The surface this binder covers is mostly helical. On one side, acidic residues lie next to a patch of alanine, leucine and glycine, and on the other sit a tryptophan, a histidine and several arginines. It belongs to a MerR family DNA-binding transcriptional regulator from Nocardiopsaceae, and the sequence may be just one domain of that protein.

The target: MSGADLDIHPDMYATTGEAARLLGVSPSTLRRWARQGHVRHLTDPNGWRLYRGGDIDELNAALNEGREAAR

The starting binder, a nanobody: QVQLQESGGGLVQAGGSLRLSCAASERIRGLVSVGWFRQAPGREREFLAQILWRSGTAYYAESVKDRTTISRDNAKNTVYLEMNNLNADDTGIYFCAAGVVDPDDLDYMTRYWGQGTQVTVSS

Structure prediction before any mutation:
């Protein structure tokens, strides 16, 4: 559990906008990833996508590894 | 390019169990998750299970969750699928797939598939 931790509890859920902000990506990028099956989400009764904090943390760690490897 | 190799398929008797392996030849940078899918003849590829690489969090398709376990061995770059109480409907080609952040464009992710391993359940 090293590296930059996001400010979200692993068992809490975020909307697309909040998850995208936490990841440092645009909401459109995150929606694309969800459509392509790259990140899990729930759909609430109003149709809003909800992302689990722990899954956001996992994706963030993978993104940071990619940024470091590009050096 | 990421290369995945499934193993452990073959003929299994109904009521039996399978244990499949998905091994990468080297550590995959930007790996997010590894999943298992299967495809029966004439049907679409079906999601079975997924494990997030760093946390070890596992997700399962509802249809198989009661008899399926996904796990990982980080030292061996290997993910395993165990499934018990097999029946004829479990016959098919089983694939693993890795979800990976594209190192050349961090706005994109790529899914890499293994070639698949046949599982045949006899009665």
């Amino acid at each position: 559990m090293s590296g930059a931790d996001l400010d979200i509890h692993p068992d809490m859920y975020a909307t697309t906008g909040e998850a995208a902000r936490l990841l440092g990506v645009s909401p459109s990028t995150l929606r694309r990833w969800a459509r392509q099956g790259h990140v899990r989400h729930l759909t609430d009764p109003n149709g809003w996508r909800l992302y689990r904090g722990g899954d956001i943390d996992e994706l963030n760690a993978a993104l940071n590894e990619g940024r470091e490897a590009a050096r | 390019q990421v290369q995945l190799q499934e193993s452990g398929g073959g003929l299994v008797q109904a009521g039996g169990s399978l244990r499949l392996s998905c091994a990468a030849s080297e550590r995959i940078r930007g790996l997010v998750s590894v999943g298992w899918f299967r495809q029966a003849p004439g049907r679409e590829r079906e999601f079975l299970a997924q494990i997030l690489w760093r946390s070890g969090t596992a997700y399962y398709a509802e249809s198989v969750k009661d008899r399926t376990t996904i796990s990982r061995d980080n030292a061996k770059n290997t993910v395993y699928l165990e499934m018990n109480n097999l029946n004829a409907d479990d016959t098919g080609i089983y694939f693993c797939a890795a979800g990976v952040v594209d190192p050349d464009d961090l706005d994109y992710m790529t899914r890499y598939w293994g070639q698949g391993t046949q599982v045949t359940v006899s009665s």

Numbering runs sequentially along each chain and follows no antibody scheme. Every structure and effect here comes from comparing computed models, and none is measured. Each mutant is built on the best design so far, called the baseline, and judged against it. All changes are in the binder.

Were the binder to take on Y108E, the predicted result would be improved binding. This CDR3 tyrosine rests against the target's R32, and glutamate turns the contact into a salt bridge. A flexible polar side chain may suit the spot better than a ring. Y108E joins the baseline.

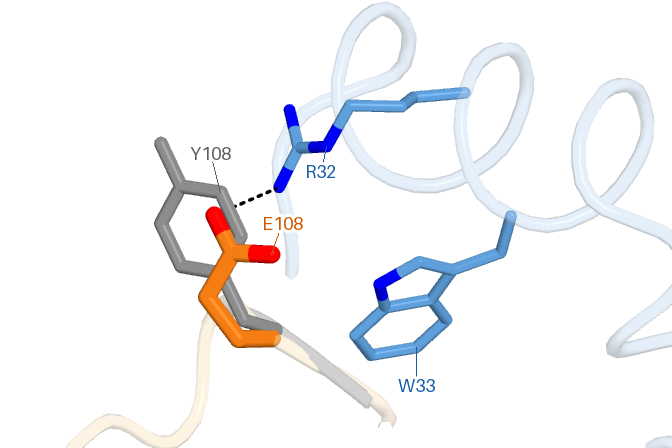
Y108E beside target R32 and W33, with the old side chain gray, the new one orange and target residues blue. Each close-up shows one of several predicted models, with close polar atoms joined by dashes; a bond that most other predictions lack is treated as absent in the text.

As long as L106I is included, the binder is expected to underperform the baseline. Leucine in CDR3 lies across target G66 and R67, whereas isoleucine keeps only R67, though binder Q50 gains contact with target R40. Branching nearer the backbone probably fits this flat stretch of helix less well.

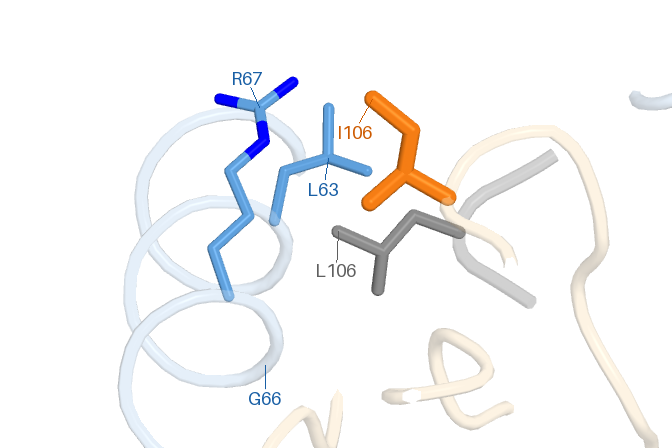
L106I with target L63, G66 and R67.

Put simply, V32I+S55K makes the modelled binder stick far less tightly. In the baseline, V32 in CDR1 grazes target E58, L59 and A62, while S55 in CDR2 hydrogen bonds to E58 through both backbone and side chain. The mutant cannot be placed reliably, so the lost hydroxyl and the extra bulk are only suspects.

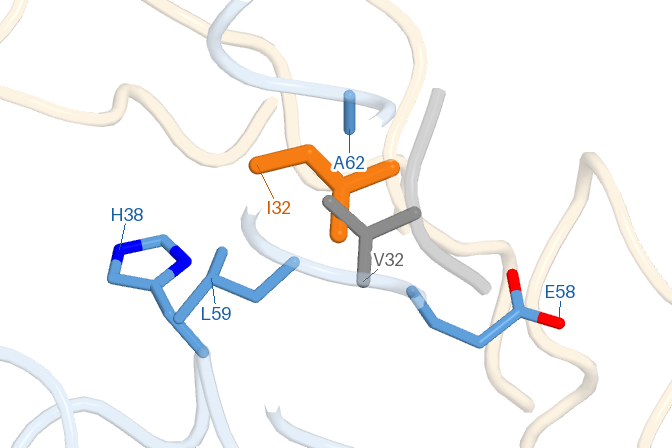
V32I with target H38, E58, L59 and A62.

Per the model, binding after Y59Q moves sharply downward from the baseline. The CDR2 tyrosine leans on target R40 and D55 and hydrogen bonds to the latter. No dependable pose emerges for glutamine, which can form hydrogen bonds but presumably cannot replace the ring's packing.

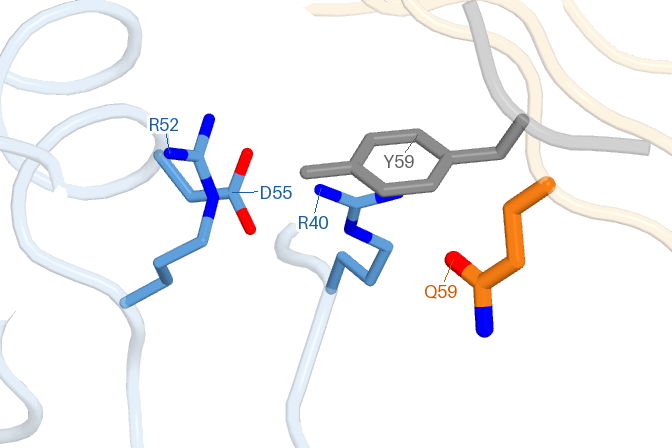
Y59Q with target R40, R52 and D55.

Were M109K introduced, the computed result would be a large loss of binding. This CDR3 methionine nestles among target W33, H38 and L59, with a backbone hydrogen bond to H38. The mutant's placement is uncertain, but burying a charge in that largely nonpolar pocket is likely to be costly.

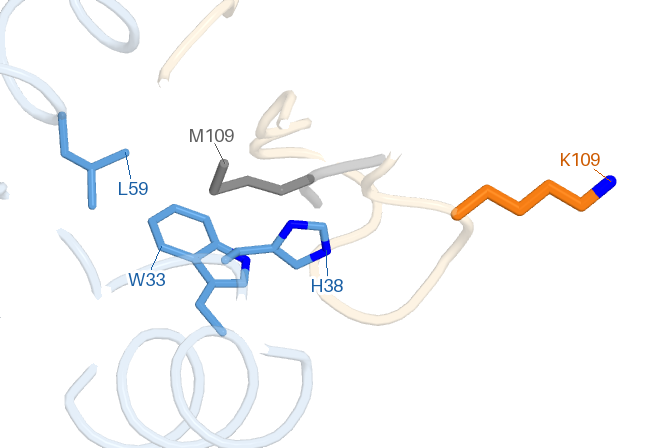
M109K laid onto the baseline pose, with target W33, H38 and L59.

As long as it carries M109Q, the binder is predicted to fall far short of the baseline. Again there is no trustworthy pose. Glutamine is neutral and close to methionine in size, which suggests that the pocket objects to polarity even without a charge.

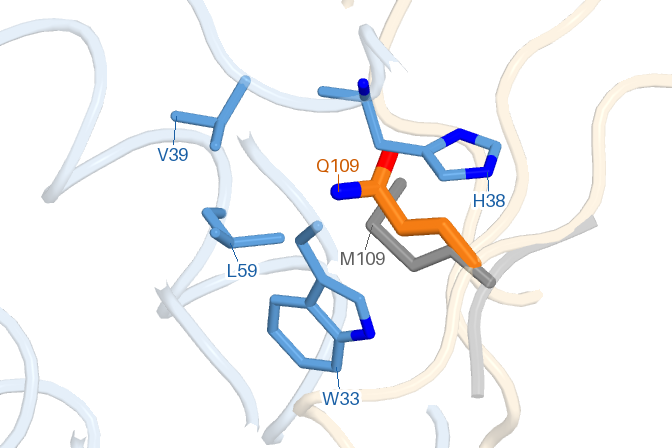
M109Q laid onto the baseline pose, with target W33, H38, V39 and L59.

In short, L106Y+M109Y makes the predicted grip much looser. Tyrosines replace the leucine over target G66 and R67 and the methionine in the pocket, and the model finds no convincing arrangement. Either ring could be too bulky, and a paired change cannot tell us which.

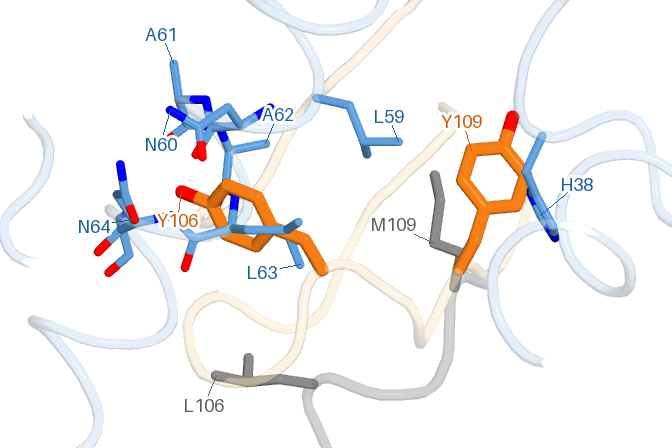
L106Y+M109Y laid onto the baseline pose, with target residues including H38, L59 and L63.

According to the model, T57R+L106F moves binding far below the baseline. Phenylalanine keeps target G66 and R67 and adds A70, but in CDR2 an arginine now presses against target R52, which threonine only brushes. Binder Q50 gains a hydrogen bond to target G37, while binder R54 loses its salt bridge to target E58 and binder M109 its backbone bond to target H38. Repulsion between the arginines is a plausible cause, though it is not isolated.

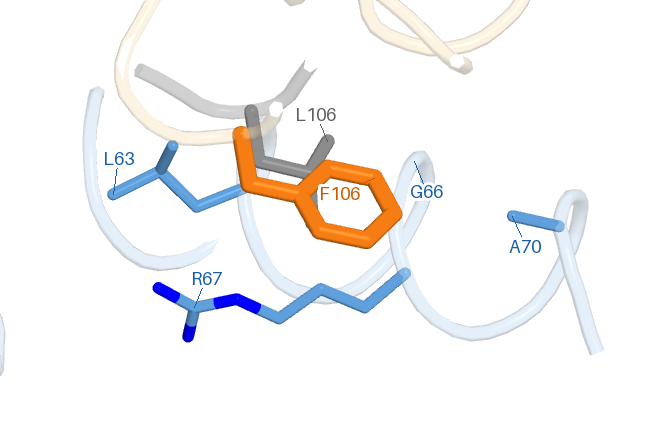
L106F with target L63, G66, R67 and A70.

If the binder took on L31F, the expected result would be weaker binding. Old and new CDR1 side chains alike only skim target E58, A62 and E65. Elsewhere, binder R27, S55 and M109 lose polar links to target E65, E58 and H38 respectively, although binder R111 gains one to H38. The ring may act indirectly by shifting the loops.

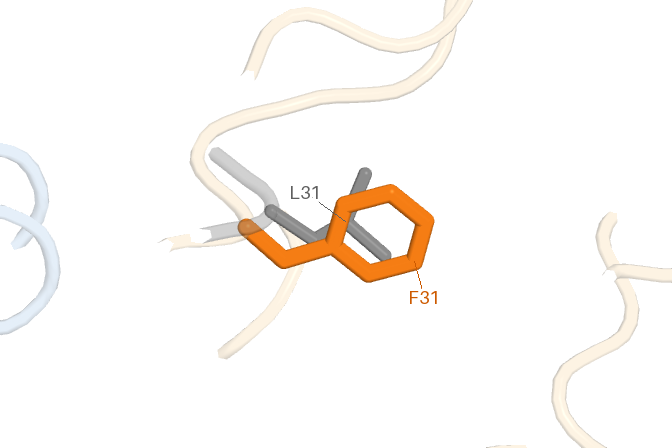
L31F, with no target residue near enough to draw.

As long as S55D is present, the modelled binder trails the baseline by a wide margin. The serine donates a hydrogen bond to target E58, where aspartate would set one negative charge against another. That is an inference, since the mutant has no reliable pose.

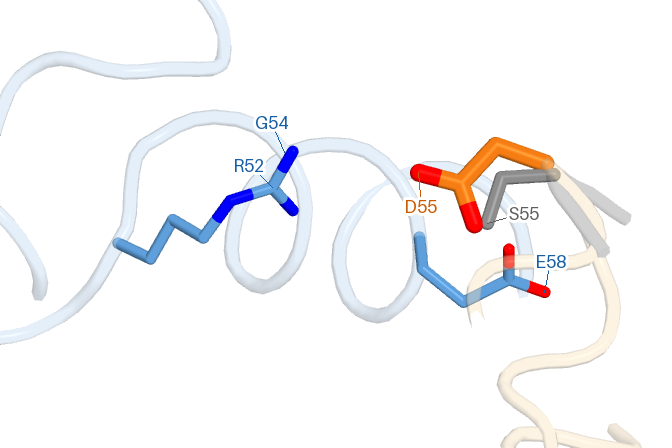
S55D laid onto the baseline pose, with target R52, G54 and E58.

Put simply, R54L+Y59D is predicted to make the binder hold far less tightly. CDR2 gives up the arginine that bridges target E58 and E65, and an acid replaces the tyrosine beside target D55. The new contacts are uncertain, but both changes make the loop more negative opposite an acidic surface.

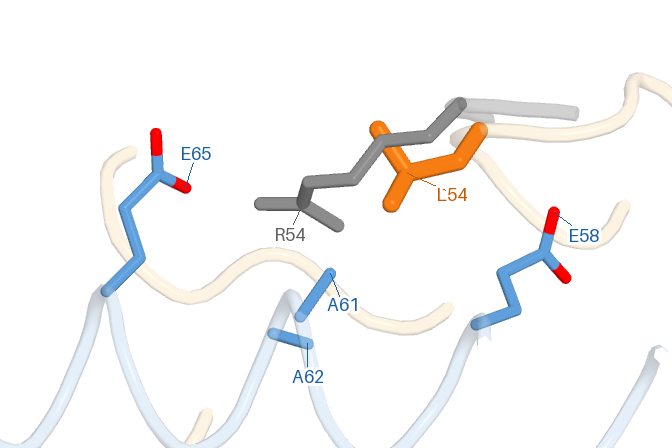
R54L with target E58, A61, A62 and E65.

Per the model, binding after G99L+M109L moves upward. In CDR3, glycine 99 has no steady contact, whereas leucine there reaches target H38. L109 keeps methionine's packing against target W33, H38 and L59, though without the backbone bond. Binder R29 gains a salt bridge to target E65 and binder V32 settles against target A62, while binder R111 loses contacts with target Q36 and H38. Fuller nonpolar packing may explain the gain, and both changes enter the baseline.

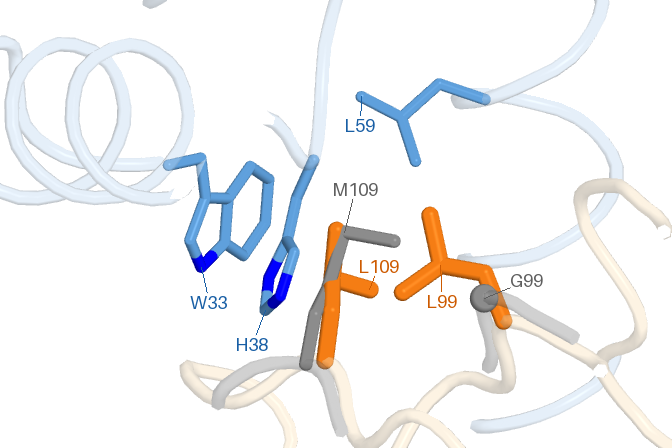
G99L+M109L with target W33, H38 and L59.

Were the binder to adopt D102N+T110V, predicted binding would stay about the same. Neither CDR3 position makes a lasting contact with the target before or after, and the pair is not kept.

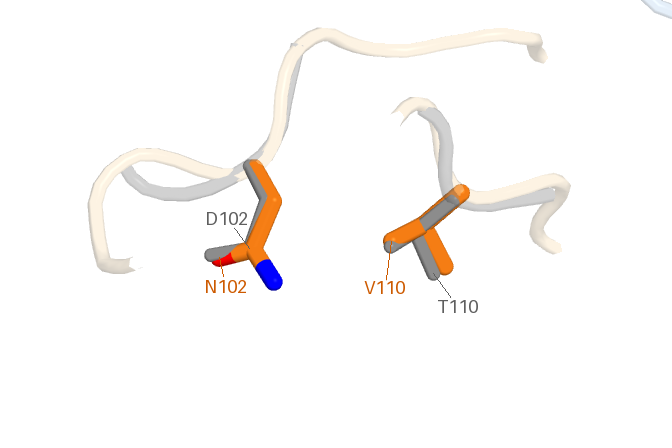
D102N+T110V, with no target residue near enough to draw.

As long as R29L+P103L is included, the binder is expected to outbind the baseline. Position 29 in CDR1 trades its salt bridge with target E65 for a light touch on E65 and A69. Position 103 in CDR3 goes from grazing target A70 to lying against G66. Covering that glycine may outweigh the lost bridge, but neither change is tested alone. Both are carried forward.

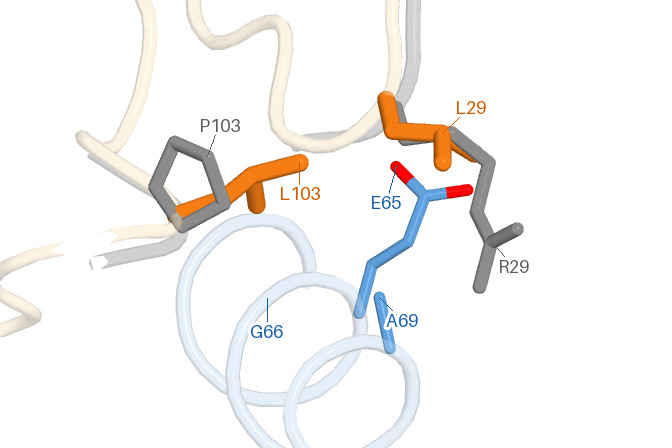
R29L+P103L with target E65, G66 and A69.

In plain terms, R54L+Y59V makes the modelled binder stick less tightly. Leucine contacts target D57, E58 and A61 and keeps the backbone bond to E58, but the salt bridges vanish. Valine still meets target R40, without tyrosine's hydrogen bonds to R52 and D55. Binder L52 and L109 also lose contact with target D55 and L59 respectively. Packing alone seems a poor substitute for this polar network.

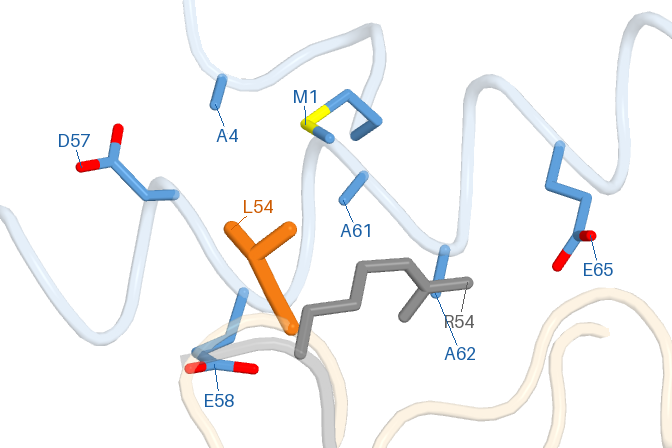
R54L with target residues including D57, E58, A61 and E65.

By the model's account, L52N+D107M moves binding neither clearly up nor down. Asparagine in CDR2 swaps leucine's packing against target D55 for a hydrogen bond and still touches E58. Methionine in CDR3 loses the backbone bonds to target R32 and W33 and merely brushes W33. The effects may be small or may cancel, and the baseline stands.

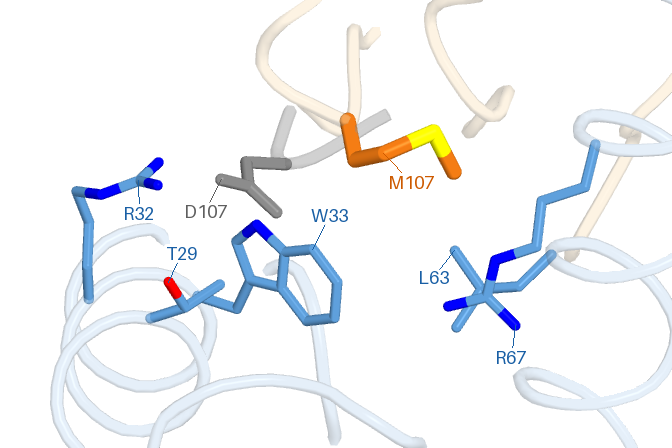
D107M with target T29, R32, W33, L63 and R67.

Were R54Y+E108Q added, the computed result would be a loss of binding. Tyrosine holds on to target E58 and A61 but cannot form salt bridges, and glutamine reduces the bridge with target R32 to a hydrogen bond. Charge pairing disappears at both sites, so this mutant alone cannot assign the cost.

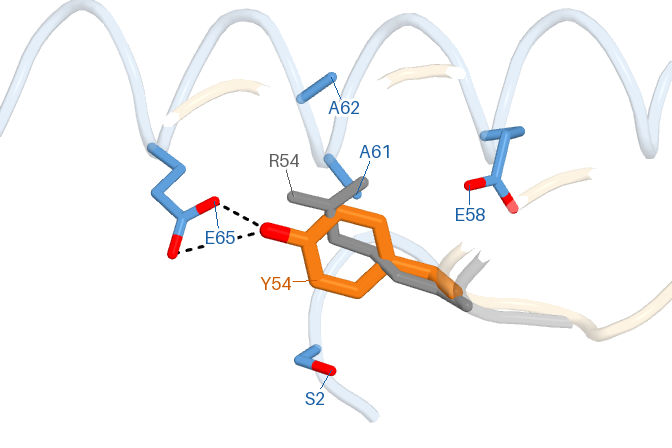
R54Y with target residues including E58, A61, A62 and E65.

With L29H+L106E in place, the binder is predicted to underperform the baseline. Histidine skims target E65 and A69 just as leucine does. Glutamate touches target R67 without forming a salt bridge and leaves G66, while binder D107 loses its backbone bond to target W33. As with L106I, uncovering the glycine may be the problem.

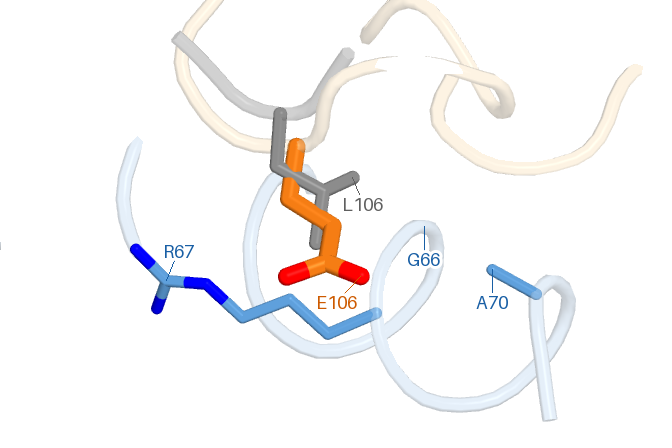
L106E with target G66, R67 and A70.

Put simply, E108K leaves the modelled binder sticking about as before, and it is not kept. The salt bridge with target R32 gives way to faint contact with R32 and W33. These contacts do not explain why reversing the charge is tolerated. Perhaps the earlier gain from Y108E owes more to removing tyrosine than to pairing charges.

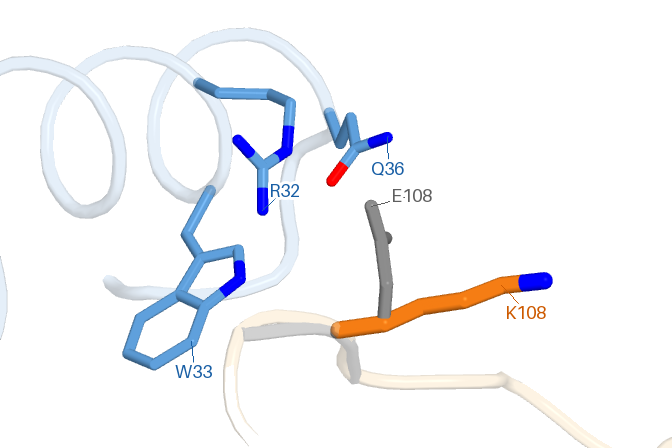
E108K with target R32, W33 and Q36.

The best design overall carries R29L+G99L+P103L+Y108E+M109L. It is predicted to bind far better than the starting nanobody, and its interface is modelled with confidence.

Its sequence: QVQLQESGGGLVQAGGSLRLSCAASERILGLVSVGWFRQAPGREREFLAQILWRSGTAYYAESVKDRTTISRDNAKNTVYLEMNNLNADDTGIYFCAALVVDLDDLDELTRYWGQGTQVTVSS

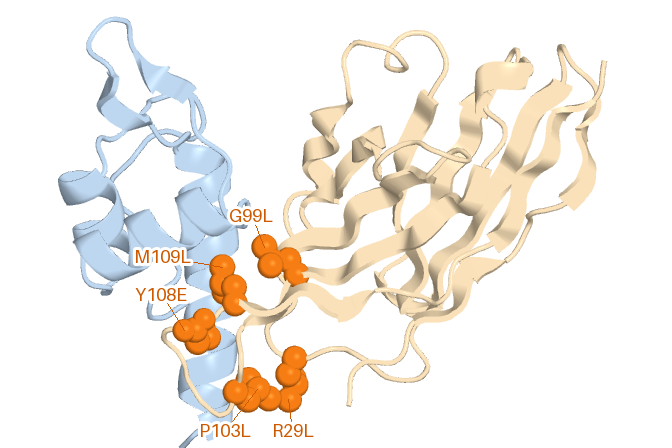
The final complex, with the target pale blue, the binder pale orange and the side chains that differ from the start as orange spheres.

Against this target, the predictions favor a CDR2 that complements the acidic helix. That means arginine at binder position 54 for target E58 and E65, serine at 55 to donate a hydrogen bond to target E58, and tyrosine at 59 to lie against target R40 and bond to R52 and D55. In CDR3 they favor leucines, at 99 and 109 around target H38 and the pocket it forms with W33 and L59, and at 103 and 106 over target G66. The support for leucine at 99, 103 and 109, and at 29 in CDR1, comes only from paired changes. Binder position 108 accepts a long side chain of either charge, and 102 and 110 appear to matter little.

The predictions argue against polar side chains at binder position 109, isoleucine or glutamate at 106, an acid at 55, phenylalanine at 31 and removal of the ring at 59. Less directly, they also discourage giving up the binder's R54, putting aromatic rings at 106 or 109, and placing a positive charge next to the target's R52.